The binder covers a mostly helical surface of ATP synthase subunit delta from Candidatus Kryptonia, where hydrophobic side chains lie among polar and charged ones. The target sequence, which may be one domain of the protein, is: MANIRIAKRYAKALIEIAEELKKLDRITQDVQLIDSMIRSSRDLQLFLKSPIIREDKKREIIQEIFADSRVDPIVLKFILLLVEKKREDLLHDIVKVYQELYDEKVGVVTAEVITALELNGNERKKIEKKILELTGAKKVKAIYKVDPSILGGIIIKIGDTVYDASIKRRIQLLREQLIYGS

The starting design is a 72-residue minibinder: MAYLSDRELRRLIRRIARSQERSLSRRYGARAVREFLAARRPKTPIQALRVLIRFIIRKALGLDDDDDDDDD

Structure prediction before any mutation:
């Protein structure tokens, strides 16, 4: 809990600096790259989380991994600042939160789509179009899940809002109407 | 939207892995880097970069044992 709040503060600082310097596109691409590198490398994950590696060694390794020609100098300085502040273990959380903040800024919505059976490509396109209509977003990132226990229909989760049009939910509402009269 | 496509990201990762291999070869010797890569047989650009990240970390920390534990 405390770690995610700290990560939000750093991610917000980075996206604000990126906007101020008119480098939002470049820094967002660097963040995307860093996210991919961390997800693909268990050794990098363990390195970032290690409490026993001395700061000077951590800086040396970070400089070698993130050679300045591959990320904007501002991004490298930001990562080195995290090491100085003893927060480099949060780097992956920070880049994830940065991406959430960026998506919000540019009008991308993330939706979880739950169905009883796997959807084909045409069905997915129709649902994504509906999500765009519901949210007013410019683009949707849909996460599709299959859960046969909903019996049929669809559940769409967008942030804290749940649109439950499942057969399971309809049966539950009908059962409640029969018990309580309304 | 600033995000790179999967194809664009794969191309960028390939460029980075090649640049890292050259840089590490100059610093630690081409044979050492080539042998480390050959032992792990990376098949994609991201796998190659993963192996090179491992090489960097092991060399900087002085971990030169020949035990090949925990790599995929």
């Amino acid at each position: 809990m405390a770690n995610i709040r700290i990560a939000k503060r750093y991610a917000k600082a980075l996206i604000e600096i990126a906007e101020e310097l008119k480098k939002l596109d470049r820094i967002t691409q660097d963040v995307q790259l860093i996210d991919s590198m961390i997800r693909s490398s268990r050794d990098l994950q363990l390195f970032l989380k290690s409490p026993i590696i001395r700061e000077d060694k951590k800086r040396e390794i970070i400089q070698e991994i993130f050679a300045d020609s591959r990320v904007d100098p501002i991004v490298l300085k930001f990562i080195l600042l995290l090491v100085e502040k003893k927060r480099e273990d949060l780097l992956h959380d920070i880049v994830k939160v940065y991406q959430e903040l960026y998506d919000e800024k540019v009008g991308v919505v993330t939706a979880e789509v739950i169905t009883a059976l796997e959807l084909n490509g045409n069905e997915r396109k129709k649902i994504e179009k509906k999500i765009l209509e519901l949210t007013g977003a410019k683009k949707v990132k849909a996460i599709y899940k299959v859960d046969p226990s909903i019996l049929g229909g669809i559940i769409i989760k967008i942030g804290d809002t749940v649109y439950d049009a499942s057969i399971k939910r309809r049966i539950q509402l009908l059962r409640e109407q029969l018990i309580y009269g309304s | 939207m600033a995000y790179l496509s999967d194809r664009e990201l794969r191309r960028l990762i390939r460029r980075i892995a090649r640049s890292q291999e050259r840089s590490l070869s100059r610093r630690y010797g081409a044979r050492a880097v080539r042998e480390f890569l050959a032992a792990r047989r990376p098949k994609t650009p991201i796998q190659a970069l993963r192996v090179l990240i491992r090489f960097i970390i092991r060399k900087a920390l002085g971990l030169d044992d020949d035990d090949d534990d925990d790599d995929d």

It meets the target through its N-terminal loop and its first and third helices. All structures and binding effects here are computed, not measured. Each step modifies the current lead, the best design so far, and is compared with it.

The first step combines Y3F and R27E, and predicted binding is much weaker. The binder's Tyr3 hydrogen-bonds to the target's Asp103 and Gln99 backbone, and phenylalanine lacks its hydroxyl. Arg27, on the first helix, forms salt bridges with the target's Glu60 and Glu64, which would probably repel a glutamate. The variant cannot be placed reliably, and either substitution could be responsible.

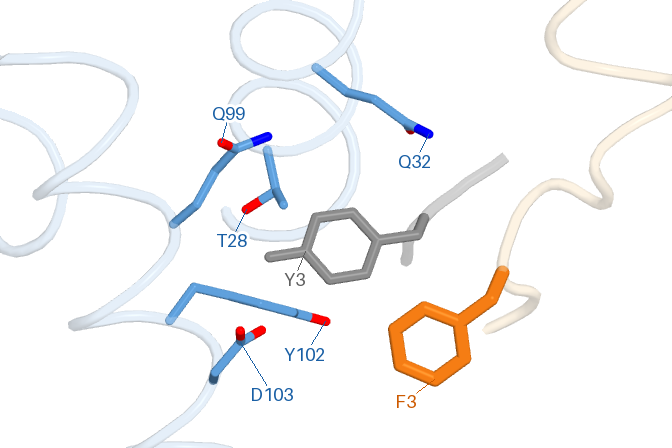
Y3F overlaid on the earlier pose near target Thr28, Gln32, Tyr102 and Asp103, with the old side chain gray, the new one orange and target residues blue. Each close-up shows one of several predicted models, with close polar atoms joined by dashes; the description keeps to bonds found in a majority of the models.

L24G alone is predicted to weaken binding sharply. The binder's Leu24 rests against the target's Glu64, and with glycine no dependable binding mode emerges. Glycine removes that packing and may also loosen the first helix.

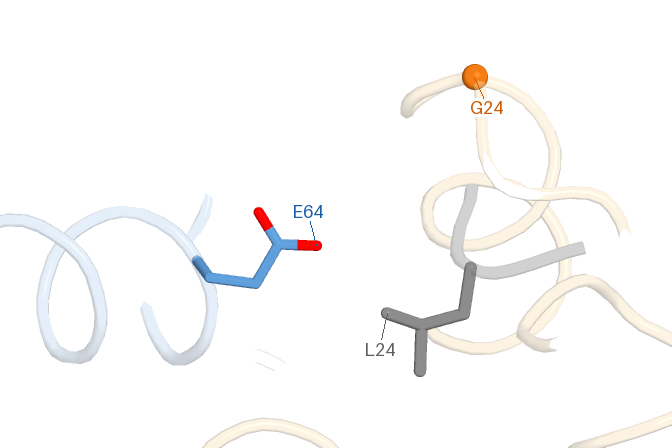
L24G overlaid on the earlier pose beside target Glu64.

With S19T, the predicted effect is positive. Ser19, on the binder's first helix, has no persistent contact, whereas threonine grazes the target's Asp68 and Arg70. Its extra methyl group may fill a little space at the interface edge, though so light a touch is only a partial explanation. This variant becomes the current lead.

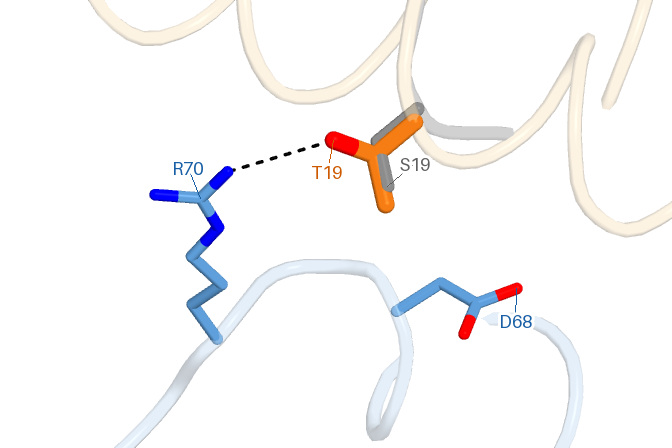
S19T with target Asp68 and Arg70.

Pairing A2V with D71S is expected to give a weaker binder. Ala2, in the N-terminal loop, nestles against the target's Asp25 and Thr28, with backbone hydrogen bonds to Gln29 and Tyr102. Valine packs against Tyr102 but loses the bond to it, perhaps because its bulk displaces the loop. Binder position 71 stays clear of the target, although its effect cannot be separated out. Both substitutions are dropped.

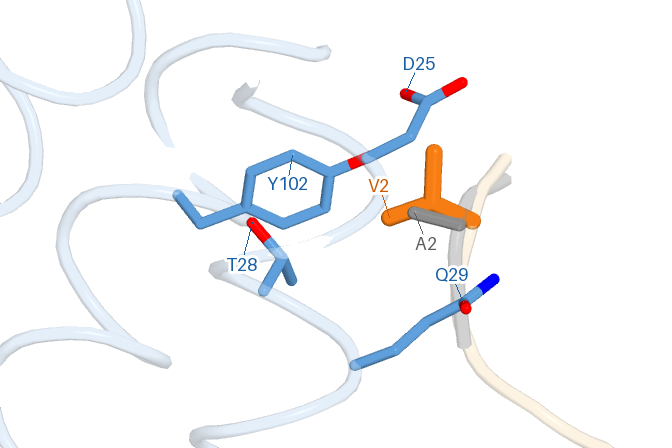
A2V among target Asp25, Thr28, Gln29 and Tyr102.

Y28Q with R50F is predicted to weaken binding severely. In the lead, Tyr28 brushes the target's Glu64, and Arg50 on the third helix lies against the target's Ser40 and Ser41. Phenylalanine may suit those polar residues poorly, but the variant's placement is too uncertain to blame either change.

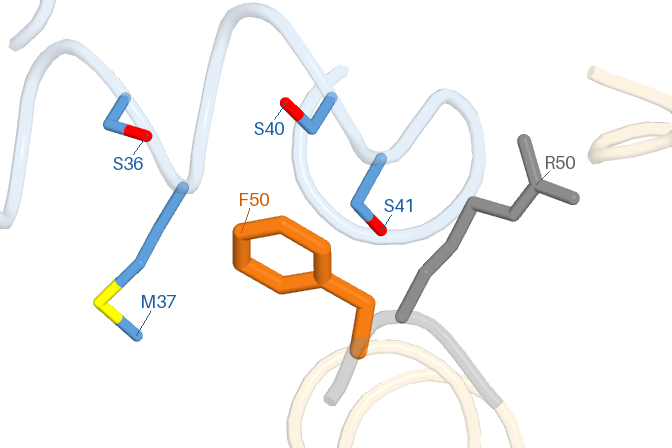
R50F near target Ser36, Met37, Ser40 and Ser41.

For L12I plus R54Q, the predicted effect is strongly negative. The binder's Leu12 packs against the target's Leu33, and Arg54 against the target's Asp43; neither replacement holds a contact. Isoleucine branches closer to the backbone and glutamine gives up a positive charge beside an acid, so either could unseat the binder.

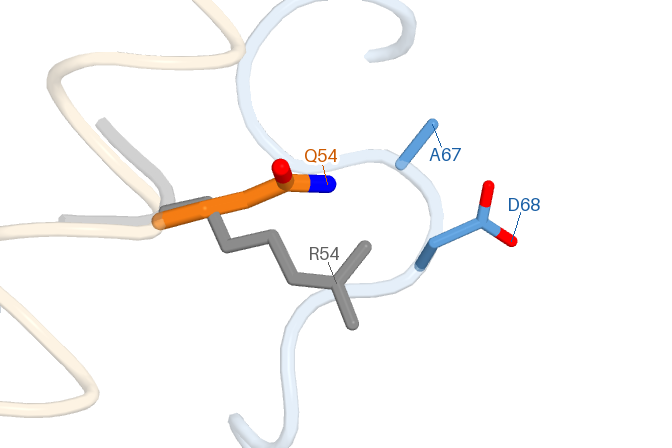
R54Q near target Ala67 and Asp68, with the old binder overlaid on the new pose.

The next step, A2L with L49M, gives weaker predicted binding. Leucine at binder position 2 reaches the target's Leu24 and Tyr102 but forfeits the backbone bonds to Gln29 and Tyr102. Met49 lies against the target's Met37 just as Leu49 does, making the loop the likelier source of the loss.

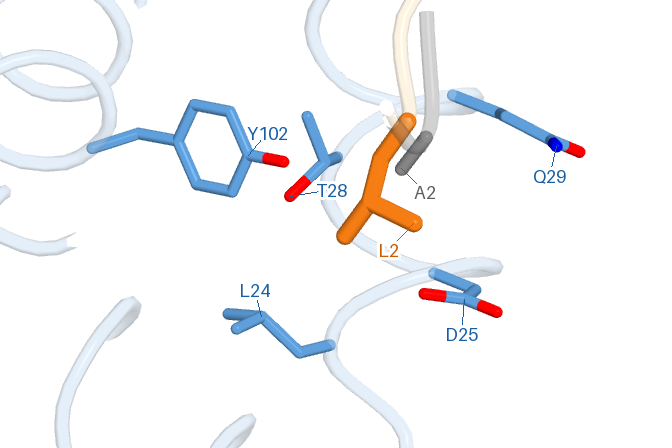
A2L among target Leu24, Asp25, Thr28, Gln29 and Tyr102.

A2L returns alongside S23H and is predicted to weaken binding. His23 on the first helix trades serine's faint contact with the target's Asp68 for a hydrogen bond to Glu64. However, the binder's Leu24 comes away from Glu64, and Leu2 has no lasting contact. The new bond apparently cannot offset these losses, and the lead still carries only S19T.

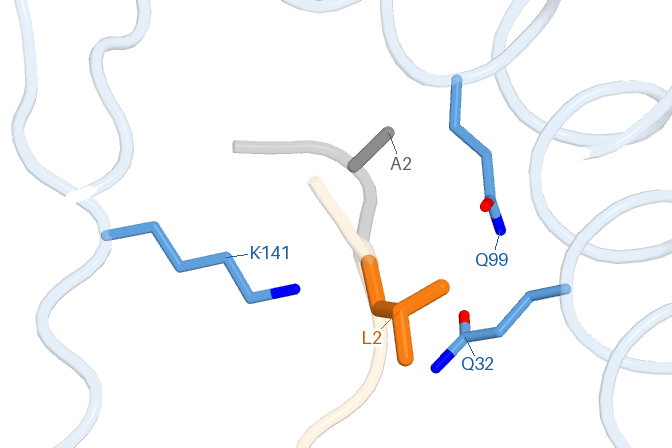
A2L with target Gln32, Gln99 and Lys141, the old binder overlaid on the new pose.

L49Y together with D71H is predicted to strengthen binding. Tyr49, on the third helix, keeps leucine's contact with the target's Met37, extends over Ser40 and Ser41, and hydrogen-bonds to the Met37 backbone. A ring tipped with a hydroxyl seems well matched to this partly polar patch. The binder's Leu9, Ile16 and Thr19 gain packing, while Ile46 and Arg50 lose some. His71 makes no regular contact, so tyrosine is the more plausible cause, though it is not tested alone. Both substitutions are carried forward.

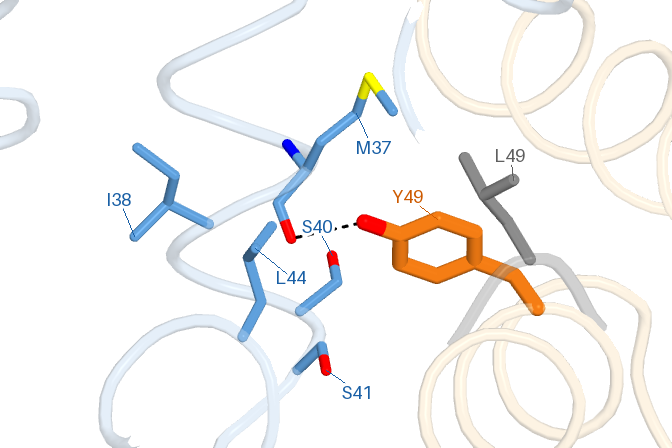
L49Y with target Met37, Ile38, Ser40, Ser41 and Leu44.

Predicted binding is weaker with R27Q and I46F. Neutral Gln27 only skims the target's Glu64, giving up arginine's salt bridges to it and Glu60. Phe46 on the third helix, despite its size, only brushes the target's Ser36 and Ser40, and the binder's Arg50 loses a hydrogen bond to the Ser40 backbone. The missing charge probably contributes, and the lead is unchanged.

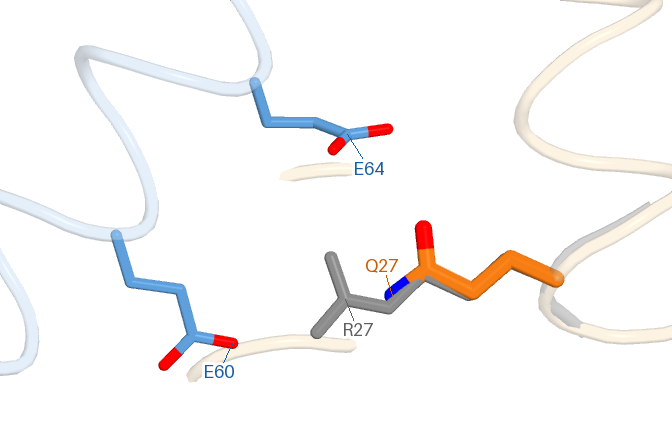
R27Q facing target Glu60 and Glu64.

L4F with L61Q also has a negative predicted effect. The binder's Leu4 normally sits on the target's Gln29, with a backbone bond to Gln32; Phe4 instead meets the target's Ile52 and Ile53, suggesting a rearranged complex. Leu61, on the third helix, covers the target's Ile53 and Ile61, a hydrophobic patch that polar glutamine abandons for a glancing contact with Arg70. Neither substitution is kept.

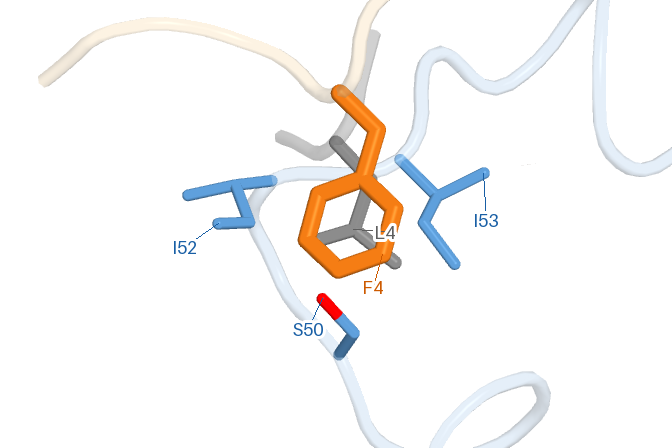
L4F near target Ser50, Ile52 and Ile53, with the old binder overlaid on the new pose.

R50T combined with A60D is expected to make a far weaker binder. In the lead, Arg50 hydrogen-bonds to the target's Ser40 backbone, which threonine may be too short to reach. Ala60, on the third helix, touches the target's Ile61 and bonds through its backbone to Lys57. Aspartate would put negative charge near the target's Glu60, but with no trustworthy model of the complex, both explanations are tentative.

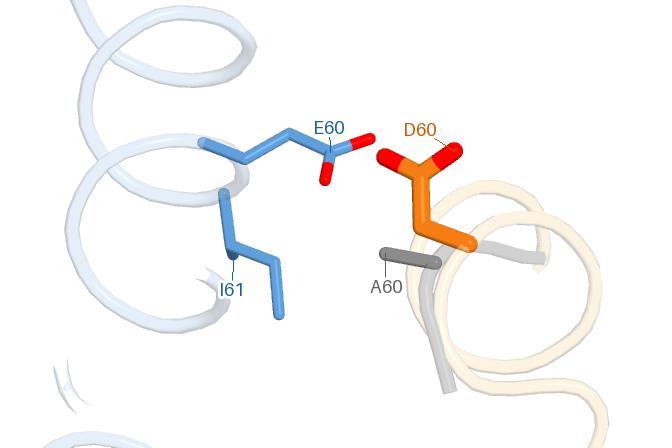
A60D overlaid on the earlier pose beside target Glu60 and Ile61.

With R54K and A60K, predicted binding is stronger. Lys54 preserves arginine's packing and salt bridge with the target's Asp43. Lys60 retains alanine's contacts and adds salt bridges to the target's Glu60 and Glu64, while the binder's Arg27 lets go of Glu60. Extra positive charge at this acidic patch is the likeliest explanation, although the two changes are not separated. The variant becomes the current lead.

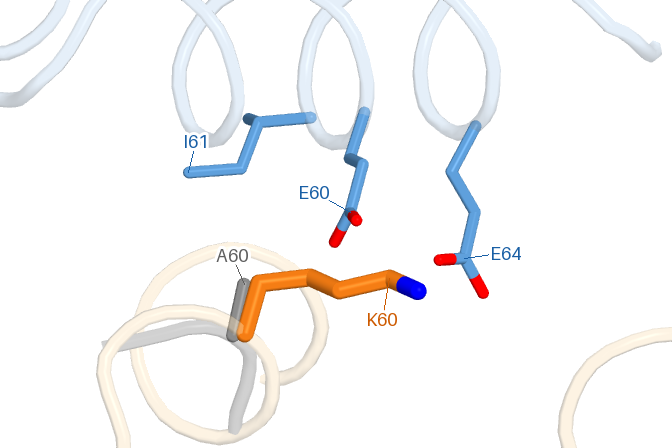
A60K with target Glu60, Ile61 and Glu64.

I13L plus R27G is predicted to weaken binding greatly. On the binder's first helix, Ile13 packs against the target's Ser36, whereas leucine only grazes Ser36 and Leu33. Gly27 loses the salt bridge to the target's Glu64 and may destabilize the helix. Replacing Arg27 again accompanies a loss, though never in isolation.

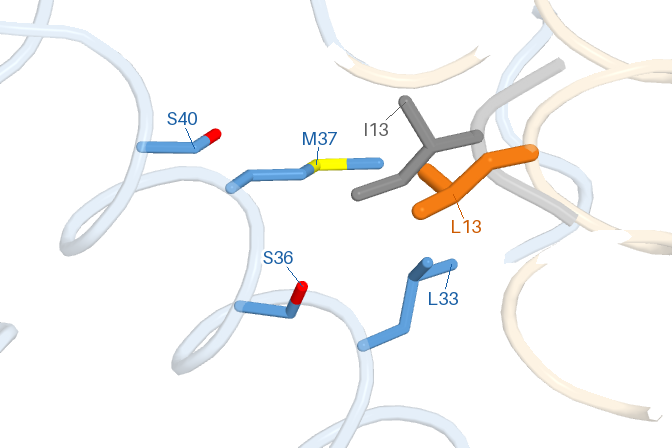
I13L near target Leu33, Ser36, Met37 and Ser40.

Q20M leaves predicted binding essentially unchanged. Gln20, on the first helix, hydrogen-bonds to the target's Ile65 backbone and leans on Asp68; methionine packs against Ile65 instead. Hydrophobic contact seems to compensate for the lost bond, and the lead keeps glutamine.

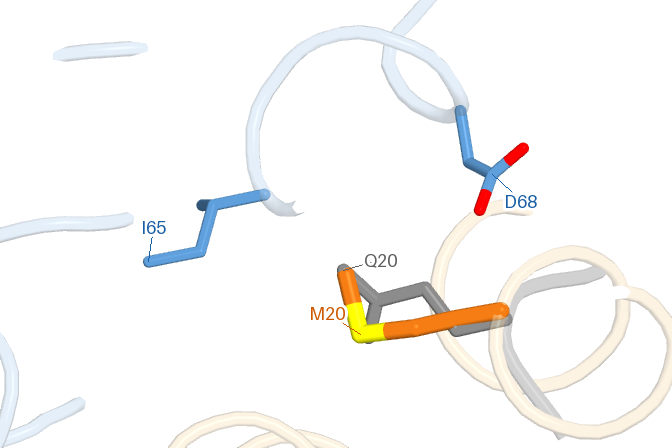
Q20M with target Ile65 and Asp68.

When I16T accompanies Q20M, the predicted effect is negative. The binder's Ile16 spans the target's Leu33, Met37 and Ser69, but smaller, more polar threonine holds only Ser69. Met20 again lies on the target's Ile65. Some contacts form elsewhere, while the binder's Leu9, Leu24 and Tyr49 each lose an interaction. Since Q20M alone is neutral, the result points to I16T, probably through lost hydrophobic packing.

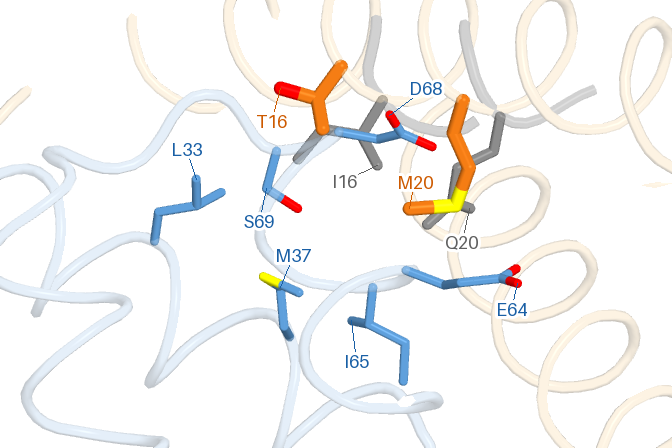
I16T and Q20M with target Leu33, Met37, Ile65, Asp68 and Ser69.

The best design overall carries S19T, L49Y, R54K, A60K and D71H. It is expected to bind much more strongly than the starting design, and its interface is modelled with confidence: MAYLSDRELRRLIRRIARTQERSLSRRYGARAVREFLAARRPKTPIQAYRVLIKFIIRKKLGLDDDDDDDHD

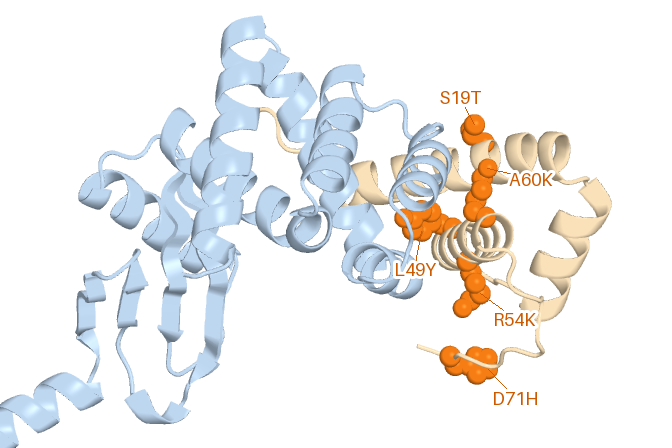
The final complex, with the target pale blue, the binder pale orange and the side chains that differ from the start as orange spheres.

For this target, the predictions favor hydrophobic packing flanked by positive charge. The binder's Leu12 and Ile16 cover the target's Leu33, with Ile16 also reaching Met37. On the third helix, Ile53, Ile56, Ile57 and Leu61 meet the target's Leu44, Phe47, Ile53, Ile61 and Ile65, although of these binder residues only Leu61 is varied. Basic side chains at binder positions 27 and 60 suit the target's Glu60 and Glu64, and one at 54 suits Asp43.

The favored binder also has leucine at 24, threonine at 19, and tyrosine at 49 beside Arg50, while position 20 accepts glutamine or methionine. Its N-terminal loop keeps a small Ala2, followed by Tyr3 and Leu4, preserving hydrogen bonds to the target. The predictions argue against bulk at position 2, glycine in the first helix, acids facing the target's glutamates, and polar replacements at 16 or 61. Much of this evidence comes from paired substitutions, so the preferences at individual positions remain inferences.